Researcher: The target is Immunity protein 8 from Hyphomicrobiales, possibly a single domain of it: MPVKFEDITTAFEFANTNGDMGEFRAFVCRQTGKIYYQTDFMDAAEFNDELPDDIDDEEKFLALPDKRDLGLGKPLVLAFVREFLPDDFDDVRYFFSKRGAYPKFKSLLARRRAIDRWHAYENEATKQALRDWCTLHSIEIID

The starting nanobody, numbered sequentially along its chain, is: QVQLQESGGGLVQAGGSLRLSCAASGNISSINFVGWYRQAPGKEREFVAAIFRLGGTRYADSVKGRFTISRDNAKNTVYLQMNSLKPEDTAVYYCASGDTPYWGQGTQVTVSS

Here is the predicted structure of the unmutated complex.
């Protein structure tokens, strides 16, 4: 069953919500393409779908991936910087050898007036990675 | 990190419309999603609608087709357009980020019959 790609991107973003308030997960049923949302954050409990009893069966349900598993973390940042801010590449690589890299990277983007360019780059890379992920897992998508 | 402030509530007759605003103090593009929630007297807070960074939206069944969530990145603001309002929509409405859902004062919507 084909799945709207926008539903995949929405589920991915939900699943990659910051976990400080709780765990956020999303699952695609391989057979039907139906997407299930789950969080243990109580104020967002109405996001939760009624989950099938067998939601943990990985042959039937595919969890939306962590963005880092799709190369959307450090590798994406370095690819962006190599292309658009090459003079800063060594500094950014150093940021990512330590904790707290993203605040430093975001500060650099502000100083270079590259915030909007980064967001556009990140958004397009995210969409492409999710299309590739769907192909890899035999999830048929429609736009 | 990013702070959100609700506005736009008021008194409206059944069948009427209101637009709520959720203004962000920082770059709203950095938030995975922004959600609208509501709480009627004596009830628990419930989800109303959400908009995600890449443009996807989700609505509670009770408001689907009547409410539209949208985002204006230039103004760092998320809107909730509420049409065909019913007395059952009377509540305090809150916006919150999925990353840091801190509840503010909210904005009162009262729908008279």
């Amino acid at each position: 069953m084909p799945v709207k790609f926008e539903d995949i991107t929405t589920a991915f973003e939900f699943a990659n919500t910051n976990g400080d308030m709780g765990e956020f997960r999303a699952f695609v049923c391989r057979q039907t393409g139906k997407i299930y949302y789950q969080t243990d954050f109580m104020d967002a409990a109405e996001f939760n779908d009624e989950l099938p009893d067998d939601i943990d069966d990985e042959e039937k349900f595919l969890a939306l991936p962590d963005k880092r598993d799709l190369g959307l973390g450090k590798p994406l940042v370095l690819a962006f910087v190599r292309e658009f801010l090459p003079d800063d590449f060594d500094d950014v690589r150093y940021f990512f050898s330590k904790r707290g890299a993203y605040p430093k990277f975001k500060s650099l983007l502000a100083r270079r007036r590259a915030i909007d360019r980064w967001h556009a780059y990140e958004n397009e890379a995210t969409k492409q990675a999710l299309r590739d992920w769907c192909t890899l897992h035999s999830i048929e998508i429609i736009d | 990190q990013v702070q959100l402030q609700e506005s736009g509530g008021g008194l409206v007759q059944a069948g009427g419309s209101l637009r709520l605003s959720c203004a962000a103090s920082g770059n709203i593009s950095s938030i995975n999603f922004v959600g609208w929630y509501r709480q009627a007297p004596g009830k628990e807070r419930e989800f109303v609608a959400a908009i995600f960074r890449l443009g996807g939206t989700r609505y509670a069944d009770s408001v689907k087709g009547r409410f539209t969530i949208s985002r204006d990145n230039a103004k760092n603001t998320v809107y909730l357009q509420m049409n065909s309002l019913k007395p059952e929509d009377t509540a305090v409405y809150y916006c919150a980020s999925g990353d840091t859902p801190y509840w503010g004062q909210g904005t009162q919507v009262t729908v008279s019959s």

All structures and binding effects here are computed predictions, not experimental findings.

The binder's Gly55, in CDR2, grazes the target's Glu6. Would aspartate in place of Gly55 likely compromise the binder's hold?

Modeller: Unlikely; the predicted hold stays about the same. Asp55 still only grazes Glu6. The binder's Arg53 and Leu54 lose backbone hydrogen bonds to the target's Glu13 but gain some packing, which may compensate. Gly55 stays.

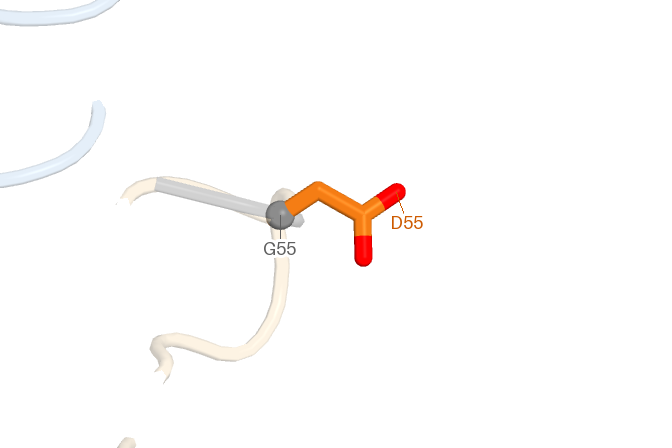
Aspartate in place of Gly55, with no target residue near enough to draw; close-ups show old side chains gray, new ones orange and target residues blue. Throughout, dashed lines are the polar contacts of just the one model drawn; the description keeps to bonds found in a majority of the models.

Researcher: In CDR1, Asn32 hydrogen-bonds to the target's backbone at Glu13 and Asn16. In CDR2, Leu54 lies against the target's Thr9, Glu13 and Asn123. What is the net effect of threonine in place of Asn32 with tyrosine in place of Leu54?

Modeller: A predicted net loss in binding. Both new residues touch Glu13, but without hydrogen bonds, and the binder's Arg53 loses its bonds to Glu13 and Asn123. Disrupting this polar network is the likely cost, though neither mutation can be singled out.

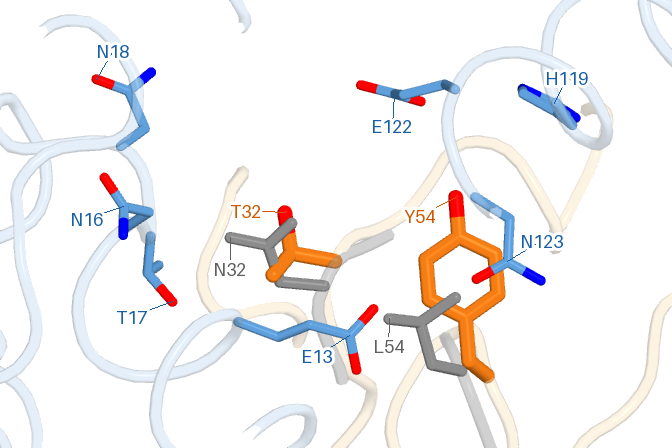
Threonine in place of Asn32 and tyrosine in place of Leu54, with target Glu13, Asn16 and Asn123.

Researcher: In CDR3, Gly98 skims the target's Thr17, Met21 and Phe24, while Pro101 rests on Met21 and Phe41. Could you help me understand how tyrosine in place of Gly98 and valine in place of Pro101 affect recognition?

Modeller: Predicted recognition looks essentially the same. Tyr98 packs against the target's Phe24, Phe41 and Ala44, while Val101 keeps Phe41 but leaves Met21. Gain and loss may cancel, and neither mutation is kept.

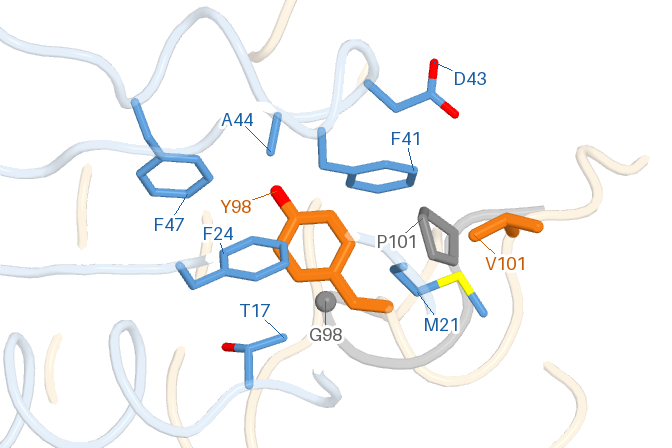
Tyrosine in place of Gly98 and valine in place of Pro101, with target Met21, Phe24, Phe41 and Ala44.

Researcher: The binder's Gly56 brushes the target's Glu6 and Thr10, and its Asp99 brushes Thr17, Asn18 and Met21. Would a variant with asparagine in place of Gly56 and leucine in place of Asp99 beat the best design so far?

Modeller: Probably not; it is predicted to fall short. Yet Asn56 hydrogen-bonds to the target's Thr9, Thr10 and Glu6 backbone, and Leu99 packs against Asn18. These added contacts don't explain the decline.

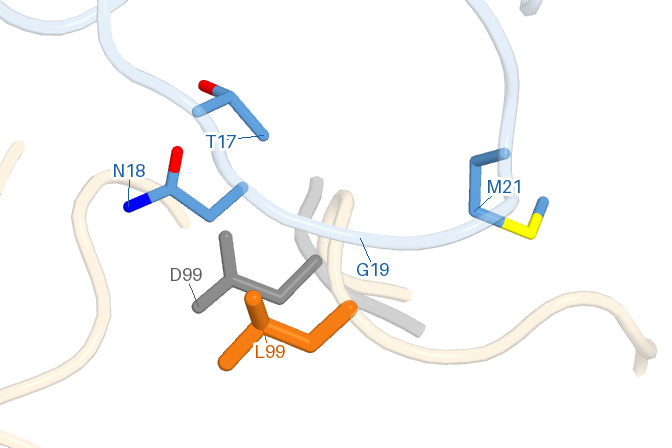
Leucine in place of Asp99, with target Thr17, Asn18, Gly19 and Met21.

Researcher: CDR1's Asn27 just reaches the target's Ile115 and His119, and CDR2's Thr57 has no lasting contact. Would arginine in place of Asn27 and glutamate in place of Thr57 weaken the hold?

Modeller: Unlikely; the modelled hold hardly changes. Arg27 leans on Ile115 and forms a salt bridge with the target's Asp116, while Glu57 engages nothing. An exposed salt bridge may gain little over contact with water. Neither is kept.

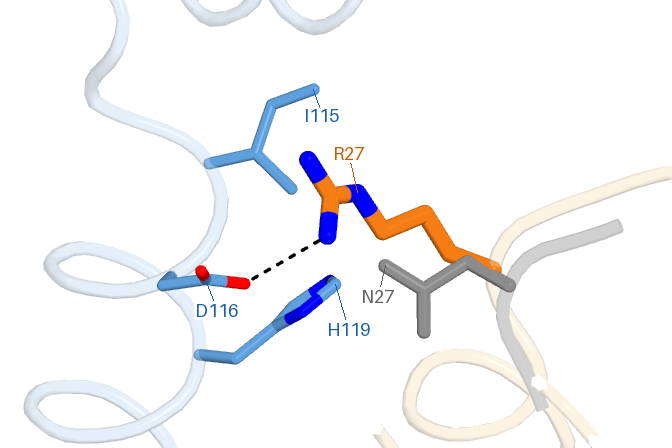
Arginine in place of Asn27, with target Ile115, Asp116 and His119.

Researcher: The binder's Arg58 lies against the target's Tyr37 and Phe47, bonds to the latter's backbone and pairs with Asp49. What is the net effect of lysine in place of Arg58, with arginine in place of the lightly touching Asp99?

Modeller: Predicted binding suffers a net loss. Lys58 retains the packing without the hydrogen bond or salt bridge, and Arg99 only skims the target's Asn18, Gly19 and Met21. The charge reversal at 99 could be responsible, but this pair cannot separate the causes.

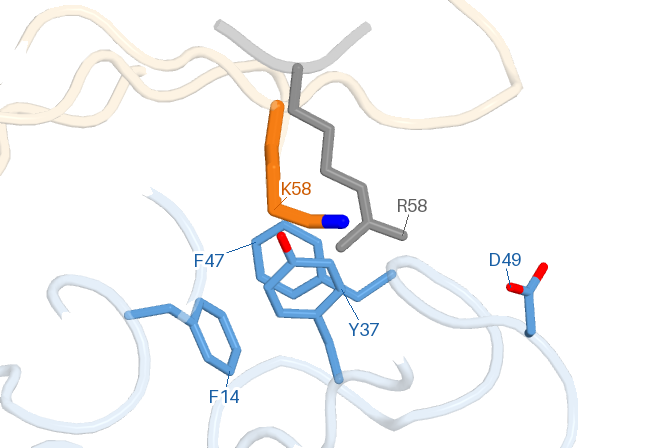
Lysine in place of Arg58, with target Tyr37, Phe47 and Asp49.

Researcher: How is recognition affected by tyrosine in place of Asn32, which bonds to the target's backbone, together with serine in place of Asp99, near the target's Asn18?

Modeller: Recognition is predicted to suffer. Ser99 gains a hydrogen bond to the Asn18 backbone, but Tyr32 merely lies across the target's Glu13, Asn16 and Thr17. Exposed backbone groups probably suit asparagine's small amide better than a ring, though Ser99 may share the blame.

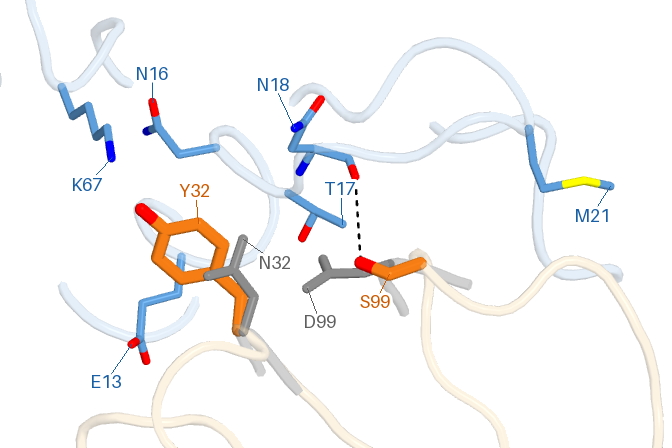
Tyrosine in place of Asn32 and serine in place of Asp99, with target Glu13, Asn16, Thr17 and Asn18.

Researcher: Suppose proline in place of Arg58 were the only mutation, at the spot facing the target's Tyr37, Phe47 and Asp49. Would that beat the best design so far?

Modeller: Probably not; the predictions put them even, so Arg58 stays. Pro58 makes no stable contact, although the binder's Leu54 gains the target's Thr126, and the two chains' Glu46 residues no longer crowd their negative charges. Arginine's contacts appear dispensable, which shifts suspicion for the earlier loss toward Arg99.

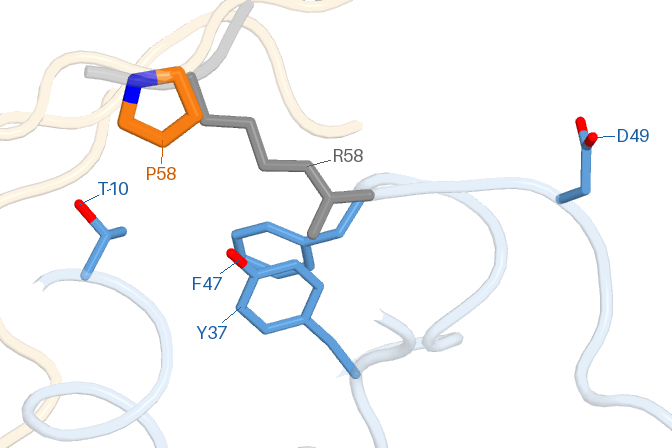
Proline in place of Arg58, with target Thr10, Tyr37, Phe47 and Asp49.

Researcher: The binder's Leu54 nestles against the target's Thr9, Glu13 and Asn123, and Gly56 sits near Glu6 and Thr10. Would phenylalanine in place of both Leu54 and Gly56 compromise the hold?

Modeller: Yes, severely, according to the prediction. No reliable bound arrangement emerges, so there are no contacts to interpret. The rings may simply be too bulky where CDR2 meets the target's helices.

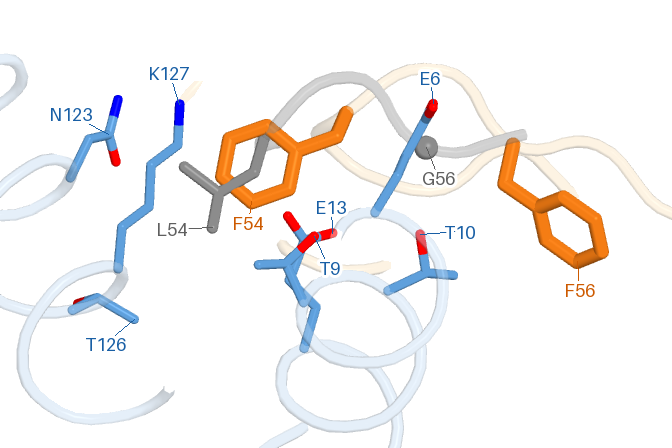
Phenylalanine in place of Leu54 and Gly56, with target Glu6, Thr9, Thr10, Glu13 and Asn123.

Researcher: The binder's Arg53 forms a salt bridge and a backbone hydrogen bond with the target's Glu13, and also bonds to Asn123. What is the net effect of lysine in place of Arg53, plus valine in place of Gly98, beside the target's Phe24?

Modeller: A large predicted loss. Lys53 keeps the backbone bond but moves its salt bridge to the target's Glu122 and lets go of Asn123. Val98 packs against Thr17, Phe24 and Phe41. Since tyrosine was tolerated at 98 in another pair, I suspect lysine, which cannot bridge partners as arginine's broad guanidinium group does.

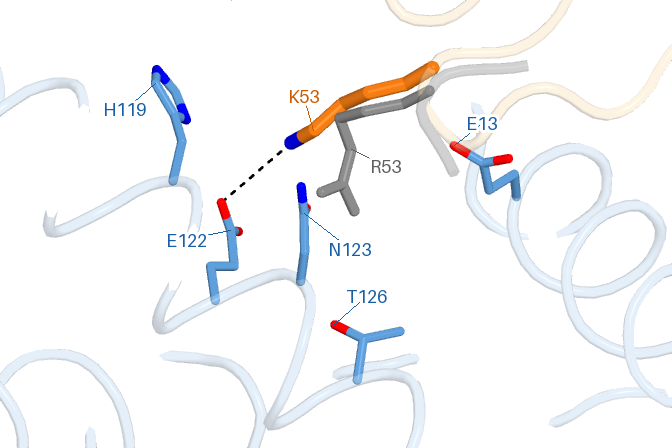
Lysine in place of Arg53, with target Glu13, Glu122 and Asn123.

Researcher: The binder's Gly55 and Asp99 touch the target only lightly, near Glu6 and Asn18 respectively. What do leucine in place of Gly55 and glycine in place of Asp99 do to recognition?

Modeller: Predicted recognition suffers badly, and the binder finds no convincing placement. Glycine might loosen CDR3, or leucine might crowd CDR2 where aspartate fitted, but both ideas are conjecture.

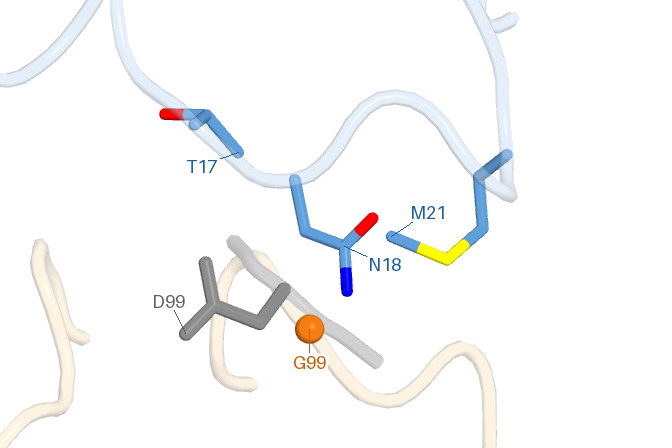
Glycine in place of Asp99, overlaid on the earlier design's pose, with target Thr17, Asn18 and Met21.

Researcher: Take glutamate in place of Arg53 alone, at the position bridging the target's Glu13 and Asn123. Would that variant outdo the best design so far?

Modeller: Probably not; its predicted binding is weaker. The backbone bond survives, but the side-chain bonds go, and Glu53 puts negative charge beside the target's Glu13 and Glu122. This acidic patch appears to want a positive partner.

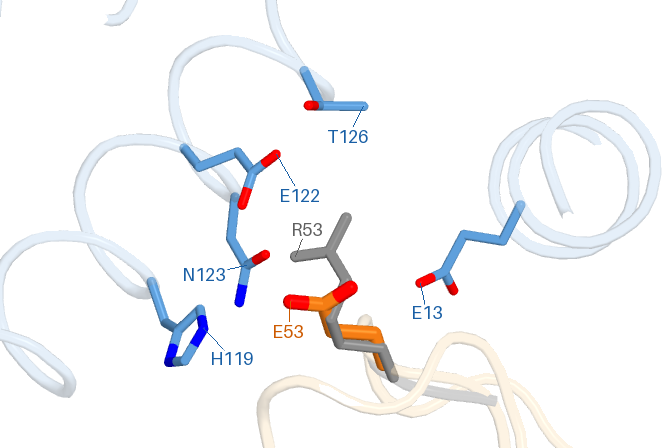
Glutamate in place of Arg53, with target Glu13, Glu122 and Asn123.

Researcher: In CDR1, Asn27 grazes the target's Ile115 and His119, and Ser29 rests on His119. Would aspartate in place of Asn27 and asparagine in place of Ser29 loosen the hold?

Modeller: Unlikely; the hold is predicted to tighten, and this becomes the best design so far. Asp27 packs against His119 and hydrogen-bonds to it, while Asn29 maintains the contact serine had. A carboxylate is a good partner for histidine, which may explain the gain, although the mutations arrive together.

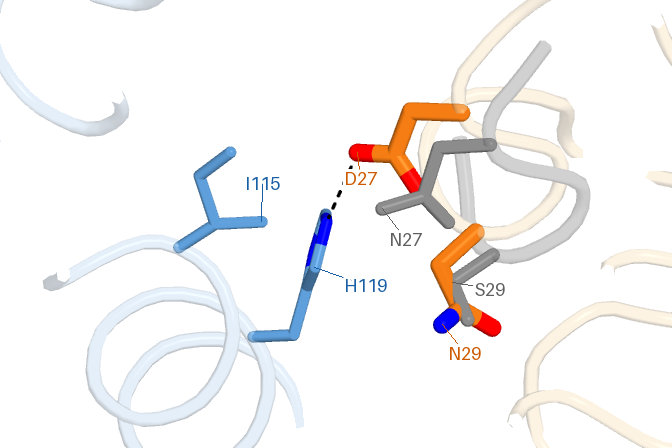
Aspartate in place of Asn27 and asparagine in place of Ser29, with target Ile115 and His119.

Researcher: CDR3's Thr100 has no persistent target contact. What is the net effect of adding leucine in place of Thr100?

Modeller: A net gain in predicted binding, so Leu100 is carried forward too. It only brushes the target's Met21, but the binder's Tyr37 now meets the target's Phe41, and Asp99 meets Thr17. Meanwhile, the binder's Pro101 leaves Met21, and Asn32 trades its Glu13 hydrogen bond for packing. The benefit may be indirect, through a reseated loop.

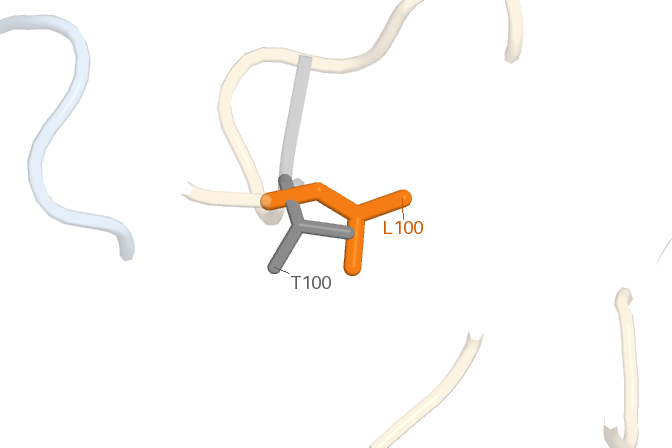
Leucine in place of Thr100, with no target residue close enough to draw.

Researcher: The binder's Asn32 now lies against the target's Glu13 and bonds to the Asn16 backbone, while Phe33 covers Thr17 and Phe24. How would aspartate in place of Asn32 and histidine in place of Phe33 affect recognition?

Modeller: Modelled recognition suffers greatly. Asp32 makes only glancing contacts, His33 loses Phe24, and the binder's Asp99 leaves Thr17. Aspartate cannot donate a hydrogen bond as asparagine does, and histidine is less hydrophobic than phenylalanine, so either could contribute.

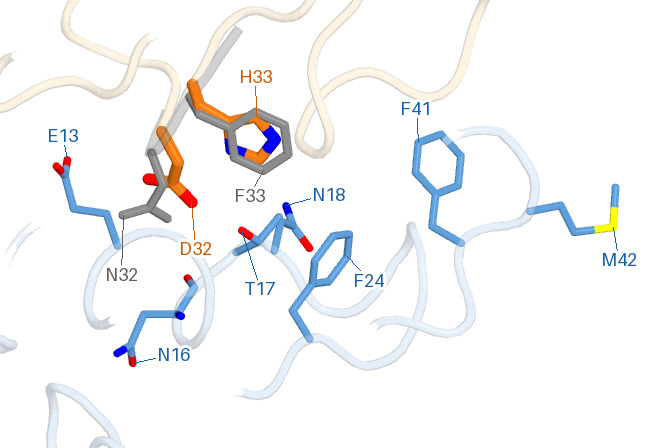
Aspartate in place of Asn32 and histidine in place of Phe33, with target Glu13, Asn16, Thr17 and Phe24.

Researcher: The binder's Gly55 still skims the target's Glu6, and Ala96, at the base of CDR3, makes no regular contact. Would serine in place of Gly55 with lysine in place of Ala96 beat the best design so far?

Modeller: Probably not; it is predicted to fall far short. Ser55 changes little, and Lys96 grazes the target's Met21, Phe41 and Asp43. The binder's Tyr37 loses Phe41, Asp99 loses Thr17, and Trp103 shifts from Met21 to Asp43. Because aspartate was tolerated at 55, lysine disturbing this hydrophobic patch seems the likelier cause.

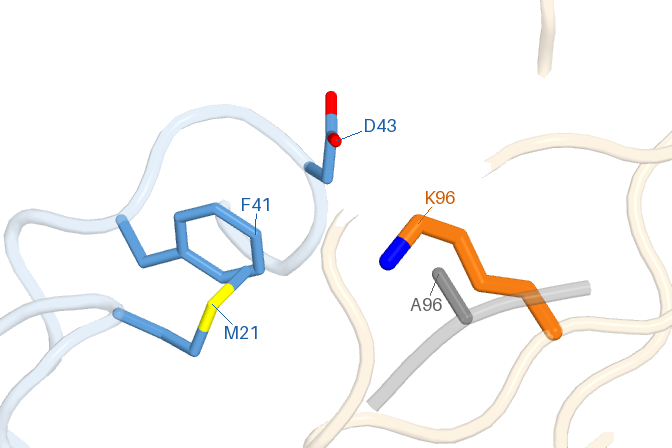
Lysine in place of Ala96, with target Met21, Phe41 and Asp43.

Researcher: CDR1's Ser30 just reaches the target's Lys106 and His119. Arg58 now engages the target's Asp7, Tyr37 and Phe47. Would aspartate in place of Ser30 and leucine in place of Arg58 compromise the hold?

Modeller: Unlikely; the computed hold tightens, and both mutations are kept. Asp30 forms a salt bridge with Lys106 and packs against and hydrogen-bonds to the target's Tyr102. Leu58 gives up arginine's polar bonds and settles on the target's Thr10 and Phe47. Charge pairing and hydrophobic packing could each help, but their shares are unknown.

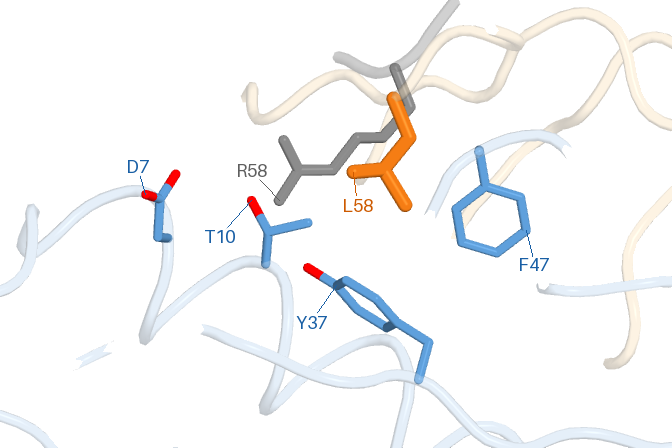
Leucine in place of Arg58, with target Asp7, Thr10, Tyr37 and Phe47.

Researcher: The binder's Thr57 still has no stable partner on the target. What is the net effect of valine in place of Thr57?

Modeller: Essentially no predicted effect, so threonine stays. Val57 engages nothing either, and the binder's Phe47 loses contact with the target's Glu46. As with glutamate earlier, this position seems to matter little.

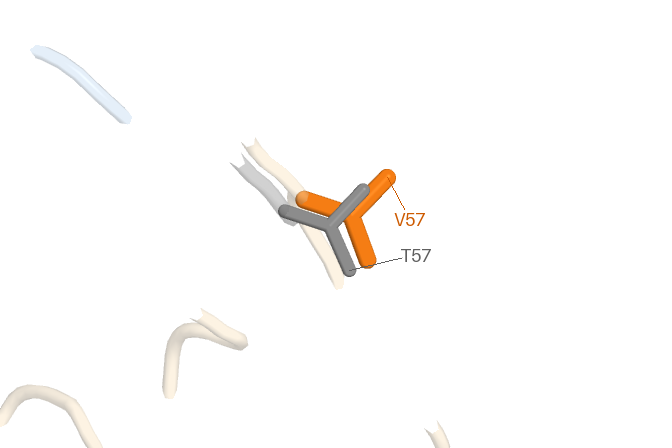
Valine in place of Thr57, with no target residue within drawing range.

Researcher: Which design is best overall?

Modeller: The one carrying Asp27, Asn29, Asp30, Leu58 and Leu100: QVQLQESGGGLVQAGGSLRLSCAASGDINDINFVGWYRQAPGKEREFVAAIFRLGGTLYADSVKGRFTISRDNAKNTVYLQMNSLKPEDTAVYYCASGDLPYWGQGTQVTVSS

It is predicted to bind far better than the starting nanobody, with a confidently modelled interface.

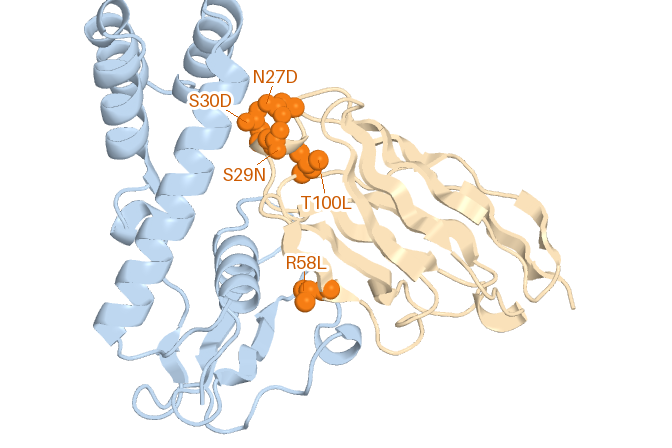
The final complex, with the target pale blue, the binder pale orange and side chains differing from the start as orange spheres.

Researcher: What does this target want from a binder?

Modeller: The predictions favor arginine at binder position 53, pairing with the target's Glu13 and Glu122 and bonding to Asn123, flanked by hydrophobic Phe52 and Leu54. In CDR1, they favor aspartates at 27 and 30 facing the target's Lys106, His119 and Tyr102, a small amide at 32 for the Asn16 backbone, and phenylalanine at 33 against Phe24.

Leucine suits binder positions 58 and 100, and the framework's Tyr37, Phe47 and Trp103 cover the target's hydrophobic Met21, Phe41, Met42 and Phe47. Asp99 is best retained, since every variant replacing it fares worse in the predictions, though always alongside another mutation.

The predictions disfavor negative charge at 53 and, less certainly because the mutations are paired, lysine at 53 or 96, aromatic rings at 54, and replacing Asn32 or Gly56. Extra contacts alone do not reliably improve predicted binding.